Changing a minibinder against flagellar FliJ

The minibinder covers a mostly helical surface of the flagellar protein FliJ from Azospirillaceae, where aromatic and aliphatic side chains lie among glutamines and acidic residues.

FliJ target: MKSLKTLIRLHKNEVDDKRRHLTQLREHDDQLAARRRQFEAQVEMERQLSGTSVDMAMAFANYIPQIKLQRNALEQARLQLVIAIRRAEEDLAQAFQELKRFELAEEERIRQEKAELARKESMMLDEVAAQRHTRQQGEGGSGEE

Starting binder, 79 residues: MSAEEAARKLQRKARESQGVGASLDELGKLILEYIRDPSPEKREKLLRFARRIREAYRGRSPEVEEALEEAERALEAEG

Backbone model:
Amino acid sequence: MKSLKTLIRLHKNEVDDKRRHLTQLREHDDQLAARRRQFEAQVEMERQLSGTSVDMAMAFANYIPQIKLQRNALEQARLQLVIAIRRAEEDLAQAFQELKRFELAEEERIRQEKAELARKESMMLDEVAAQRHTRQQGEGGSGEE
Amino acid sequence: MSAEEAARKLQRKARESQGVGASLDELGKLILEYIRDPSPEKREKLLRFARRIREAYRGRSPEVEEALEEAERALEAEG
């Protein structure tokens, strides 16, 4: 039977796994953004070169289909990554809420345990005081009670 | 490095240049055409193109800059 402390440890590990996965996706998103910026900078440089001669203009024109294909591929990769990041964010939020549920249950269990121990100690002290009072009464009032 | 080897390297770098190496591909193609029908006028035109392309690529890719320098040296050796 798994204890609440064991379940809390298990869910902490799950939260850490989900956080790590999300971080990796965000790093990939940063890399993809950098690749897109580099791609567009190179396209612009080649476009500027194309204005310097007829040969270069023809070379650039021949590359336009490849440019469009590459731009679309980068955009499709980004769209898929946005979806994956949103899902990973939702997974992390769910894992964190589950961890909090178990943590709160353990805090309540501990609070109830401390209250019960305090109640038992109070009852024991009251019992001792009552025994001393009964003996004092019995010594002063023989045979009554 | 021969002019043919330099031209082929430029064409490979054109593909690796994030799919956008139009000037590199054109330079390589023109060098291969020059090898098949050399003339001093073609050689000087190619050197002007290579230098302009190298300036545009300055600071962008060490591998591409090296390939352009190799092409220039090979063309200079043809004279």
């Amino acid at each position: 039977m798994k204890s609440l402390k064991t379940l809390i440890r298990l869910h902490k590990n799950e939260v850490d796994d989900k956080r790590r996965h999300l971080t990796q996706l965000r790093e990939h998103d940063d890399q993809l953004a950098a690749r897109r910026r580099q791609f567009e900078a190179q396209v612009e440089m080649e476009r500027q070169l194309s204005g310097t001669s007829v040969d270069m203009a023809m070379a650039f024109a021949n590359y336009i289909p490849q440019i469009k294909l590459q731009r679309n591929a980068l955009e499709q990769a980004r769209l898929q990554l946005v979806i994956a990041i949103r899902r990973a964010e939702e997974d992390l939020a769910q894992a964190f809420q589950e961890l909090k549920r178990f943590e709160l249950a353990e805090e309540e269990r501990i609070r109830q345990e401390k209250a019960e121990l305090a109640r038992k100690e109070s009852m024991m002290l009251d019992e001792v005081a009552a025994q001393r009072h009964t003996r004092q009464q019995g010594e002063g009032g023989s045979g009554e009670e | 490095m021969s002019a043919e080897e330099a031209a082929r390297k430029l064409q490979r770098k054109a593909r690796e240049s994030q799919g956008v190496g139009a000037s590199l591909d054109e330079l390589g193609k023109l060098i291969l055409e020059y090898i098949r029908d050399p003339s001093p006028e073609k050689r000087e035109k190619l050197l002007r193109f290579a230098r302009r392309i190298r300036e545009a690529y300055r600071g962008r890719s060490p591998e591409v800059e090296e390939a352009l320098e190799e092409a220039e040296r090979a063309l200079e050796a043809e004279g």

Every structure here is modelled, and every verdict on binding is a prediction from that model, not a measurement. Each trial alters the working design, the best so far, and is compared with it. All changes are in the binder.

Binder S23 hydrogen-bonds to target E46 through both backbone and side chain and touches target M56, while A56 rests on target M45 and L49. Does S23Y/A56V raise, lower or preserve binding? It sharply lowers predicted binding. No reliable pose emerges; tyrosine may be too large for the serine's site, though valine could share the blame.

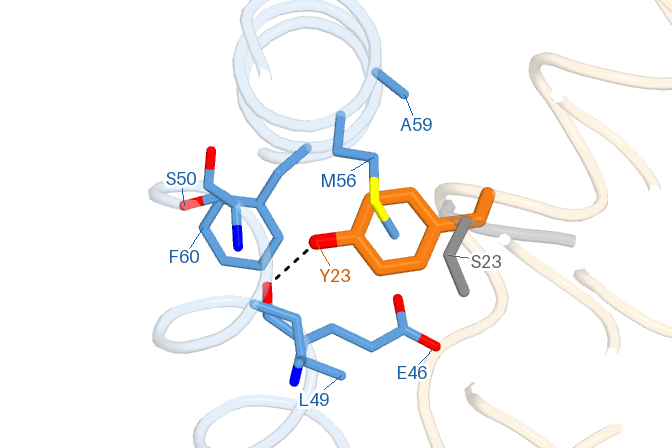
S23Y near target E46 and M56, with the old side chain gray, the new one orange and target residues blue. Only one of the repeated predictions is pictured each time, with dashes for its possible hydrogen bonds; the description keeps to bonds found in a majority of the models.

Loop residue G21 only grazes the target, and F49 in helix 3 lies against target M56. Will G21R/F49Q let the binder engage more strongly? Yes, the prediction is stronger, and both changes are kept. Q49 still meets target M56 and adds a hydrogen bond to T52, while binder L30 and I53 gain contacts. An amide may suit this partly polar patch, but R21, though scarcely in contact, could also contribute.

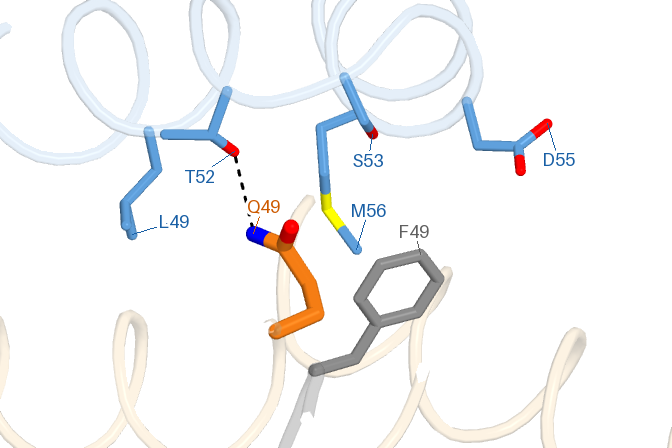
F49Q beside target T52 and M56.

Binder E26 touches target M56, A59 and the like-charged D55; Y57 hydrogen-bonds to target Q42 and E46 and leans on M45. What verdict describes the predicted effect of E26R/Y57N? Decline, and a large one. The binder cannot be placed with confidence. Arginine looks complementary to the aspartate, but its bulk, or asparagine's short reach, may outweigh any attraction.

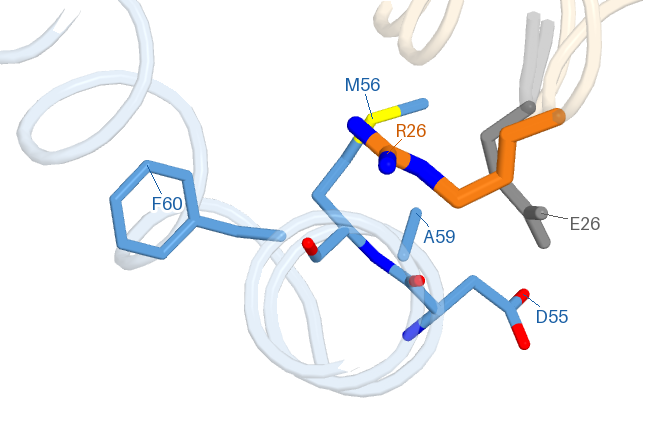
E26R laid onto the earlier pose, near target D55, M56 and A59.

In helix 2, A22 sits against target A59 and Y63, and D25 hydrogen-bonds to that tyrosine. Is A22Y/D25E a stronger binder or a weaker one? A weaker one, as modelled. Y22 reaches target E46 and I67, but E25 loses the hydrogen bond and binder V20 loses contacts. The larger side chains may displace the neighbouring loop.

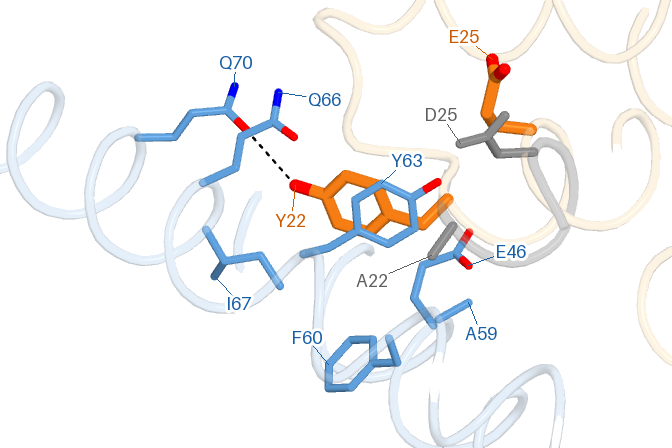
A22Y/D25E around target E46, Y63 and I67.

Binder R21 skims the surface, while the methyl of A22 meets target A59 and Y63. Is R21Q/A22G worth making? Probably not; binding is predicted to fall steeply. G22 gains a backbone hydrogen bond to target E46 but gives up the packing, and binder V20 and Y57 lose their bonds to target Q42. Glycine may loosen the start of the helix, although its effect is not isolated.

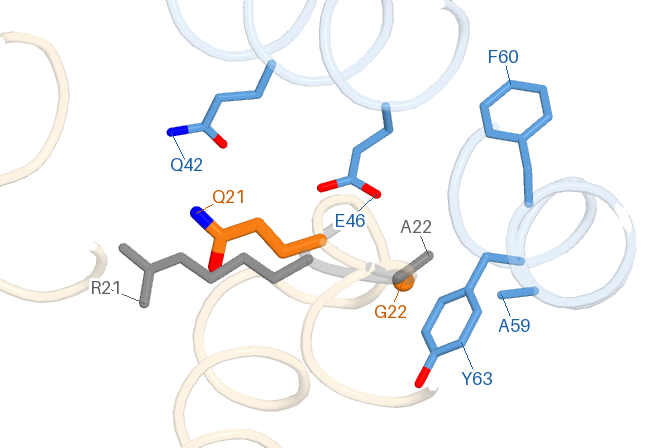
R21Q/A22G near target Q42, E46, A59 and Y63.

Loop residue Q18 just brushes target Q70, and R52 contacts target T52. Does Q18F/R52I raise, lower or preserve binding? It raises predicted binding, and this becomes the working design. F18 settles against target R35, Q38 and F39, I52 keeps the threonine contact, and the G19 backbone bonds to target Q66. The ring plausibly anchors the loop by burying surface, though isoleucine may help too.

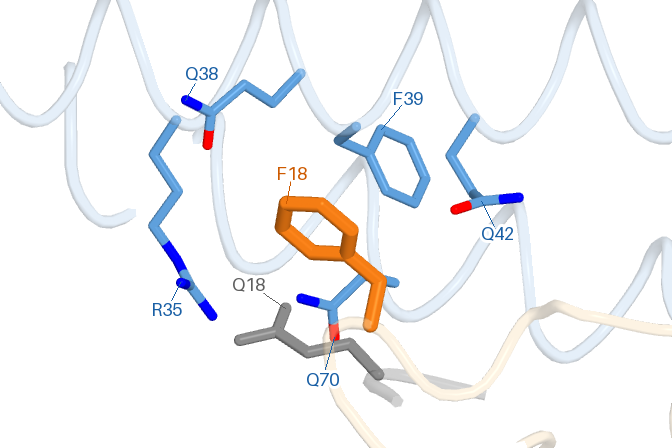
Q18F beside target R35, Q38 and F39.

In helix 3, I53 nestles against target L49 and M56, while Y57 bonds to target Q42 and E46. Will I53W/Y57T make the binder engage more strongly? No, far less strongly by prediction. With no dependable pose, the reason is a guess: tryptophan may overfill the hydrophobic site while threonine falls short of the polar partners.

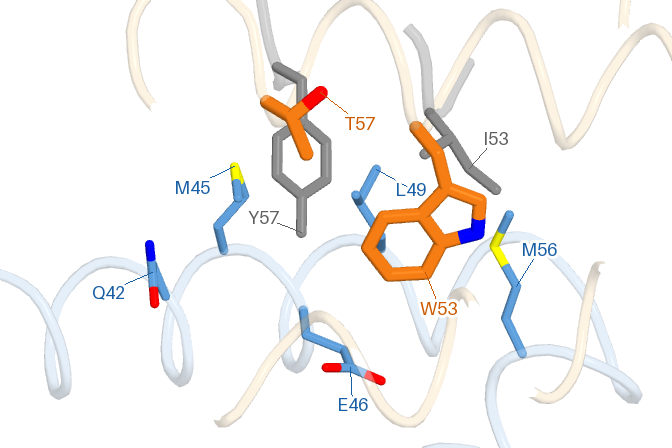
I53W/Y57T among target Q42, E46, L49 and M56.

Binder F18 covers target R35, Q38 and F39, and E26 lies along target D55, M56 and A59. What is expected of F18W/E26N? Decline. W18 touches more of the target, but N26 retains only target A59, and the G19 hydrogen bond disappears. Relieving charge repulsion apparently does not repay the lost packing or a disturbed loop.

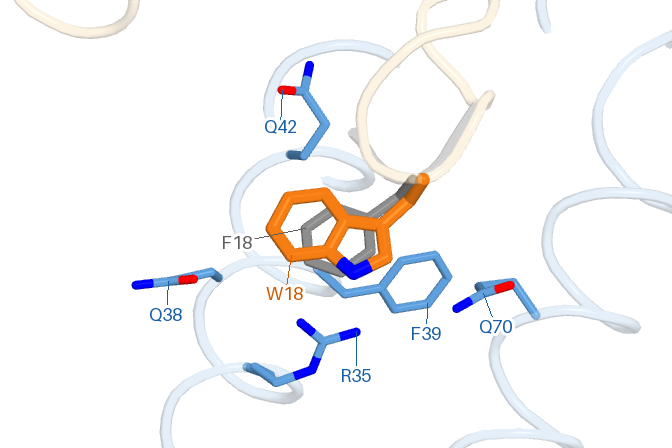
F18W with target R35, Q38, F39, Q42 and Q70.

Binder A56 and R60 both touch target M45, and the alanine also meets target L49. Is A56F/R60F stronger or weaker than the working design? Neither; predicted binding is about equal, and the changes are not kept. The rings add contacts with target Q48 and Q42, respectively. This edge seems to accept bulk without rewarding it.

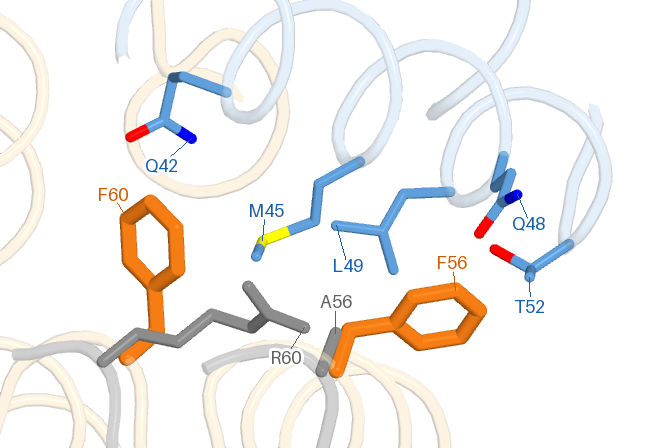
A56F/R60F near target Q42, M45, Q48 and L49.

The F18 ring lies on the patch around target F39, and A22 fits against target A59 and Y63 while bonding to E46. Would F18P/A22Y pay off? Probably not, as weaker binding is predicted. Y22 makes broad contact, including hydrogen bonds to the target backbone, but P18 leaves the patch and binder D25 stops packing against target Y63. Those losses probably outweigh the gains.

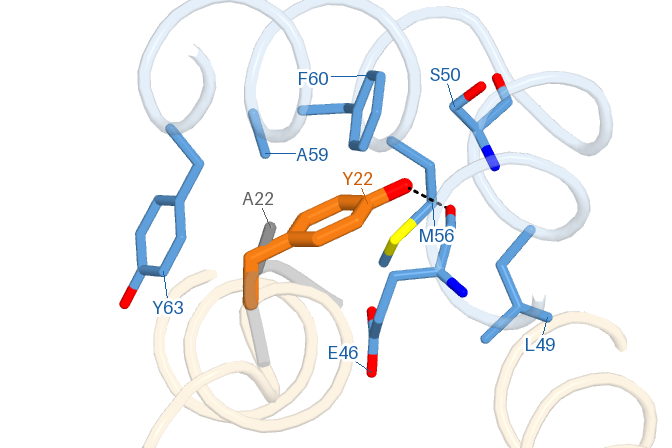
A22Y among target E46, S50, M56, F60 and Y63.

Binder V20 contacts target F39 and I67, and I53 contacts target L49 and M56. What does V20G/I53S do to binding? It lowers it in the model. Both replacements hardly reach the target, and the G19 hydrogen bond is lost. Stripping nonpolar side chains from two hydrophobic patches is the likely cost.

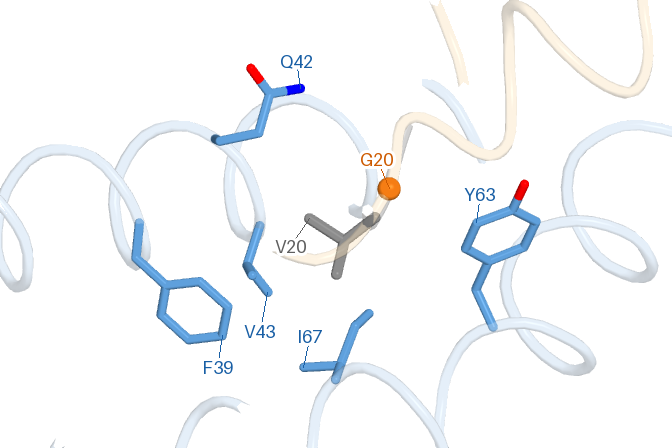
V20G beside target F39 and I67.

Binder F18 rests on target R35, Q38 and F39, whereas R21 has only glancing contacts. Will F18P/R21N tighten the association? No, it is expected to weaken. N21 hydrogen-bonds to target Q42, but P18 has no lasting contact and the A22 backbone loses target E46. Losing the ring again seems costly, and proline may also distort the loop.

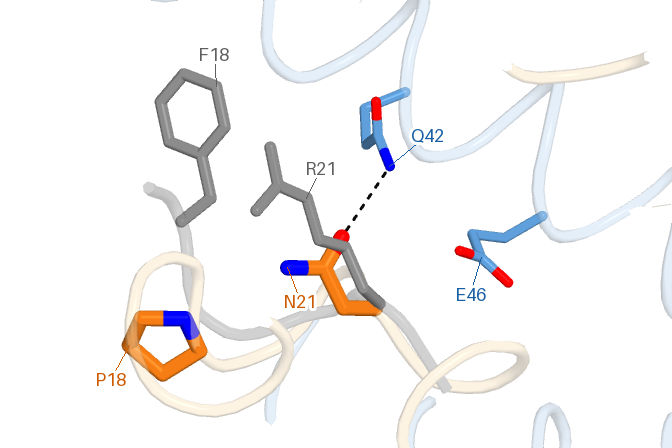
F18P/R21N near target Q42 and E46, with the old binder laid onto the new pose.

Binder Y57 bonds to target Q42 and E46, both of which R21 merely grazes. Which word sums up R21A/Y57R? Decline, predicted to be severe. R57 forms a salt bridge with target E46 but loses Q42, and binder F18 slips off target F39. A favorable charge pair may be unable to offset a shifted interface.

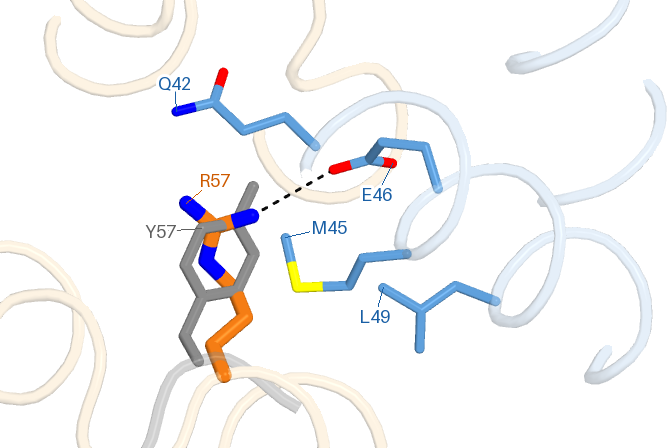
Y57R beside target Q42, M45 and E46.

Binder V20 sits on target F39 and I67, with E26 close to target D55. Is V20M/E26W the stronger binder or the weaker? Much the weaker, by prediction. Both new residues keep the old packing partners, yet binder F18 loses target Q38 and F39, and G19 loses its hydrogen bond. The added bulk may lever the loop out of place.

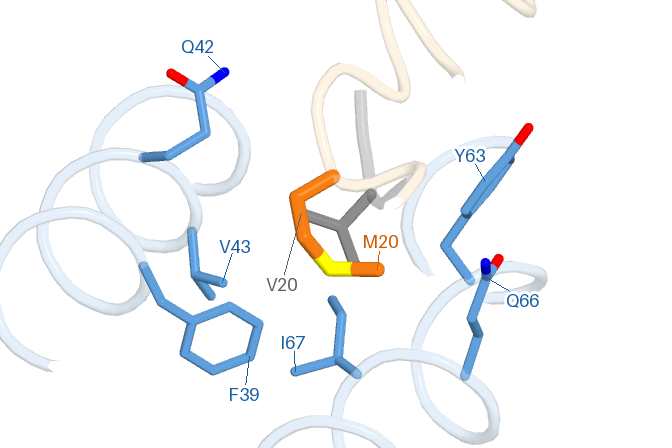
V20M near target F39, Q42, Q66 and I67.

Binder S23 and Y57 both hydrogen-bond to target E46. Is S23R/Y57H worthwhile? Probably not; a large drop in binding is predicted. No trustworthy pose is available to explain it, but arginine may be too long for the space that serine occupies, despite its complementary charge.

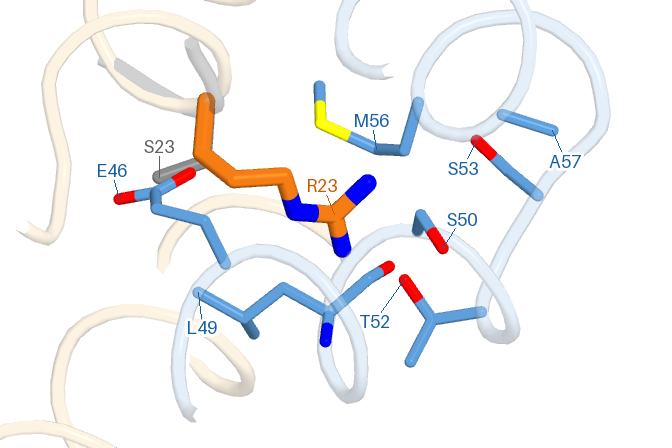
S23R laid onto the earlier pose, among target E46, L49, S50 and M56.

Binder F18 lies against target R35, Q38 and F39, and Q49 bonds to target T52. Does F18Q/Q49E raise, lower or preserve binding? It lowers computed binding. E49 keeps the glutamine's contacts, while Q18 trades the ring's packing for hydrogen bonds to target Q70. That seems a poor exchange, though a new negative charge near target D55 could also hurt.

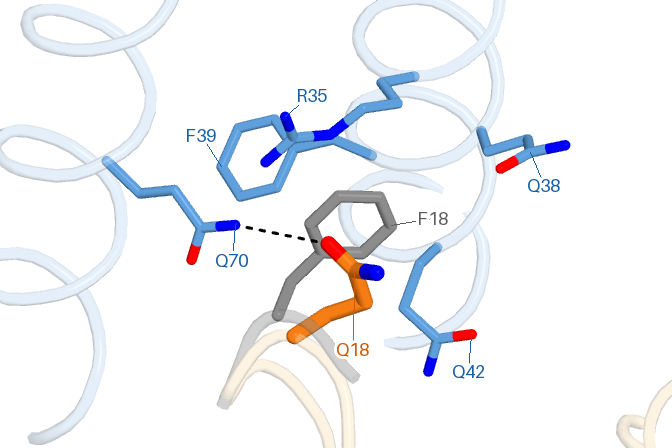
F18Q with target R35, Q38, F39 and Q70.

Binder K45 makes a salt bridge with target D55, while R21 remains marginal. Will R21K/K45Y engage the target more strongly? No, less strongly in the model. K21 touches target Q42 and Y45 hydrogen-bonds to target S53 and D55, but the salt bridge and the G19 bond are gone. A neutral hydroxyl may be an inadequate substitute for the charge.

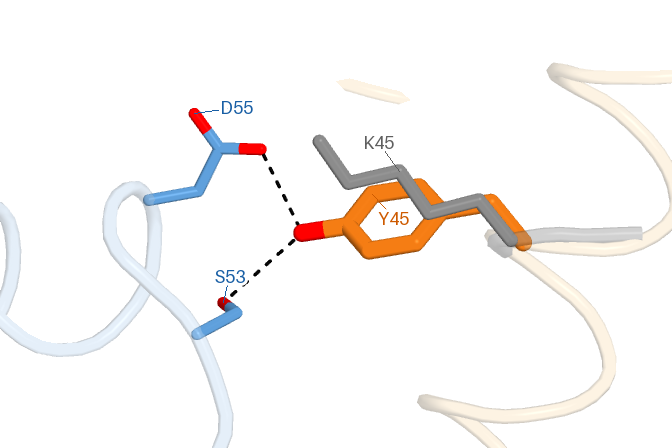
K45Y beside target S53 and D55.

The hydroxyls of binder S23 and Y57 share target E46, and the tyrosine also bonds to target Q42. What is the binding consequence of S23T/Y57H? Essentially none is predicted, so the working design stays. T23 preserves both of serine's bonds and adds contact with target M56, while H57 keeps only target M45. Tyrosine's bonds are thus dispensable in this setting, which points to arginine as the likelier problem in S23R/Y57H.

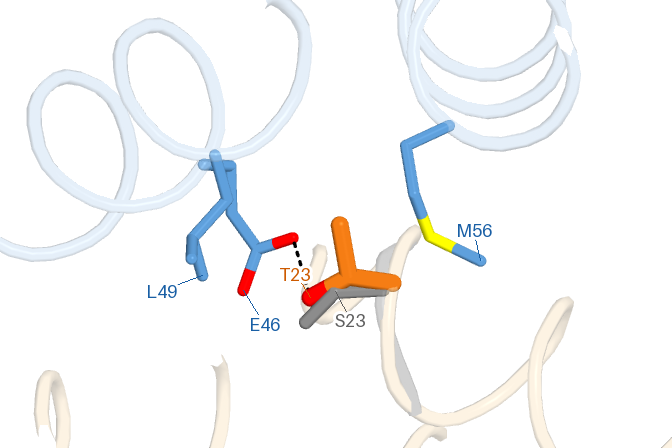
S23T near target E46, L49 and M56.

Binder Y57 spans target Q42, M45 and E46, and R21 makes little contact. Is R21N/Y57E a stronger binder or a weaker one? A far weaker one, as computed. N21 stays marginal, E57 brings its negative charge close to target E46, and binder F18 loses target F39. Repulsion between the carboxylates is a likely contributor.

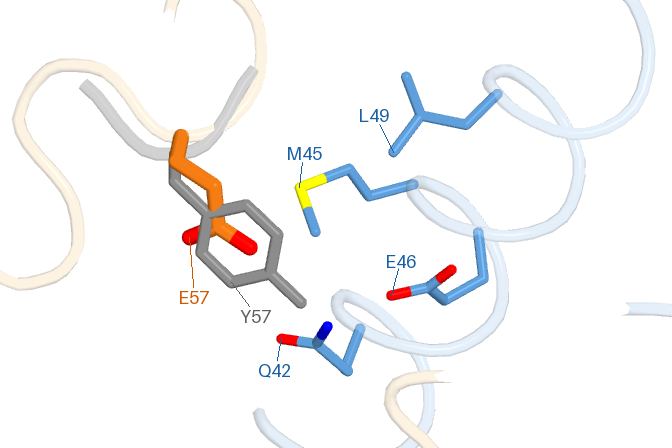
Y57E beside target Q42, M45 and E46.

The best design overall carries Q18F/G21R/F49Q/R52I. It is predicted to bind far better than the start, with a confidently modelled interface.

Final binder: MSAEEAARKLQRKARESFGVRASLDELGKLILEYIRDPSPEKREKLLRQARIIREAYRGRSPEVEEALEEAERALEAEG

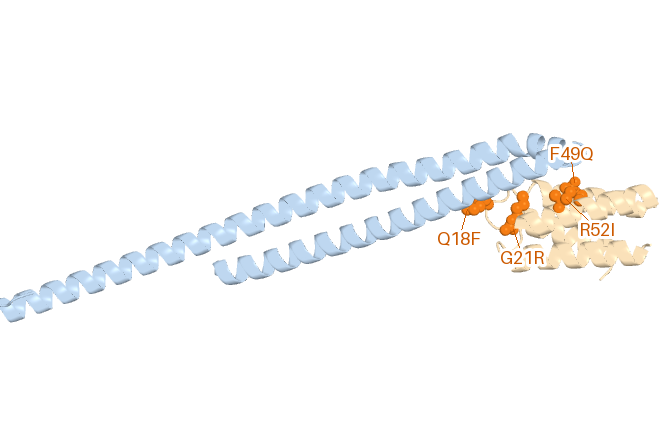
The final complex, with the target pale blue, the binder pale orange and side chains that differ from the start as orange spheres.

Because the changes came in pairs, preferences at single positions are inferences. In the binder's loop, the predictions favor phenylalanine at 18 and a compact hydrophobic residue at 20, both against target F39, with the G19 backbone bonding to target Q66. Every variant that replaces R21 fares worse, although its slight contacts do not explain why. In helix 2, they favor alanine at 22, a small hydroxyl side chain at 23 for target E46, and aspartate at 25 for target Y63. No variant replacing E26 improves, despite its acidic neighbour.

In helix 3, the predictions favor lysine at 45 opposite target D55, glutamine at 49 for target T52, and isoleucines at 52 and 53, the latter on target L49 and M56. Position 57 suits tyrosine, or histidine alongside T23, while 56 and 60 tolerate rings without gain. The predictions argue against large residues at 20, 22, 23 and 53, charged or short ones at 57, and new contacts that come at the expense of the loop's packing.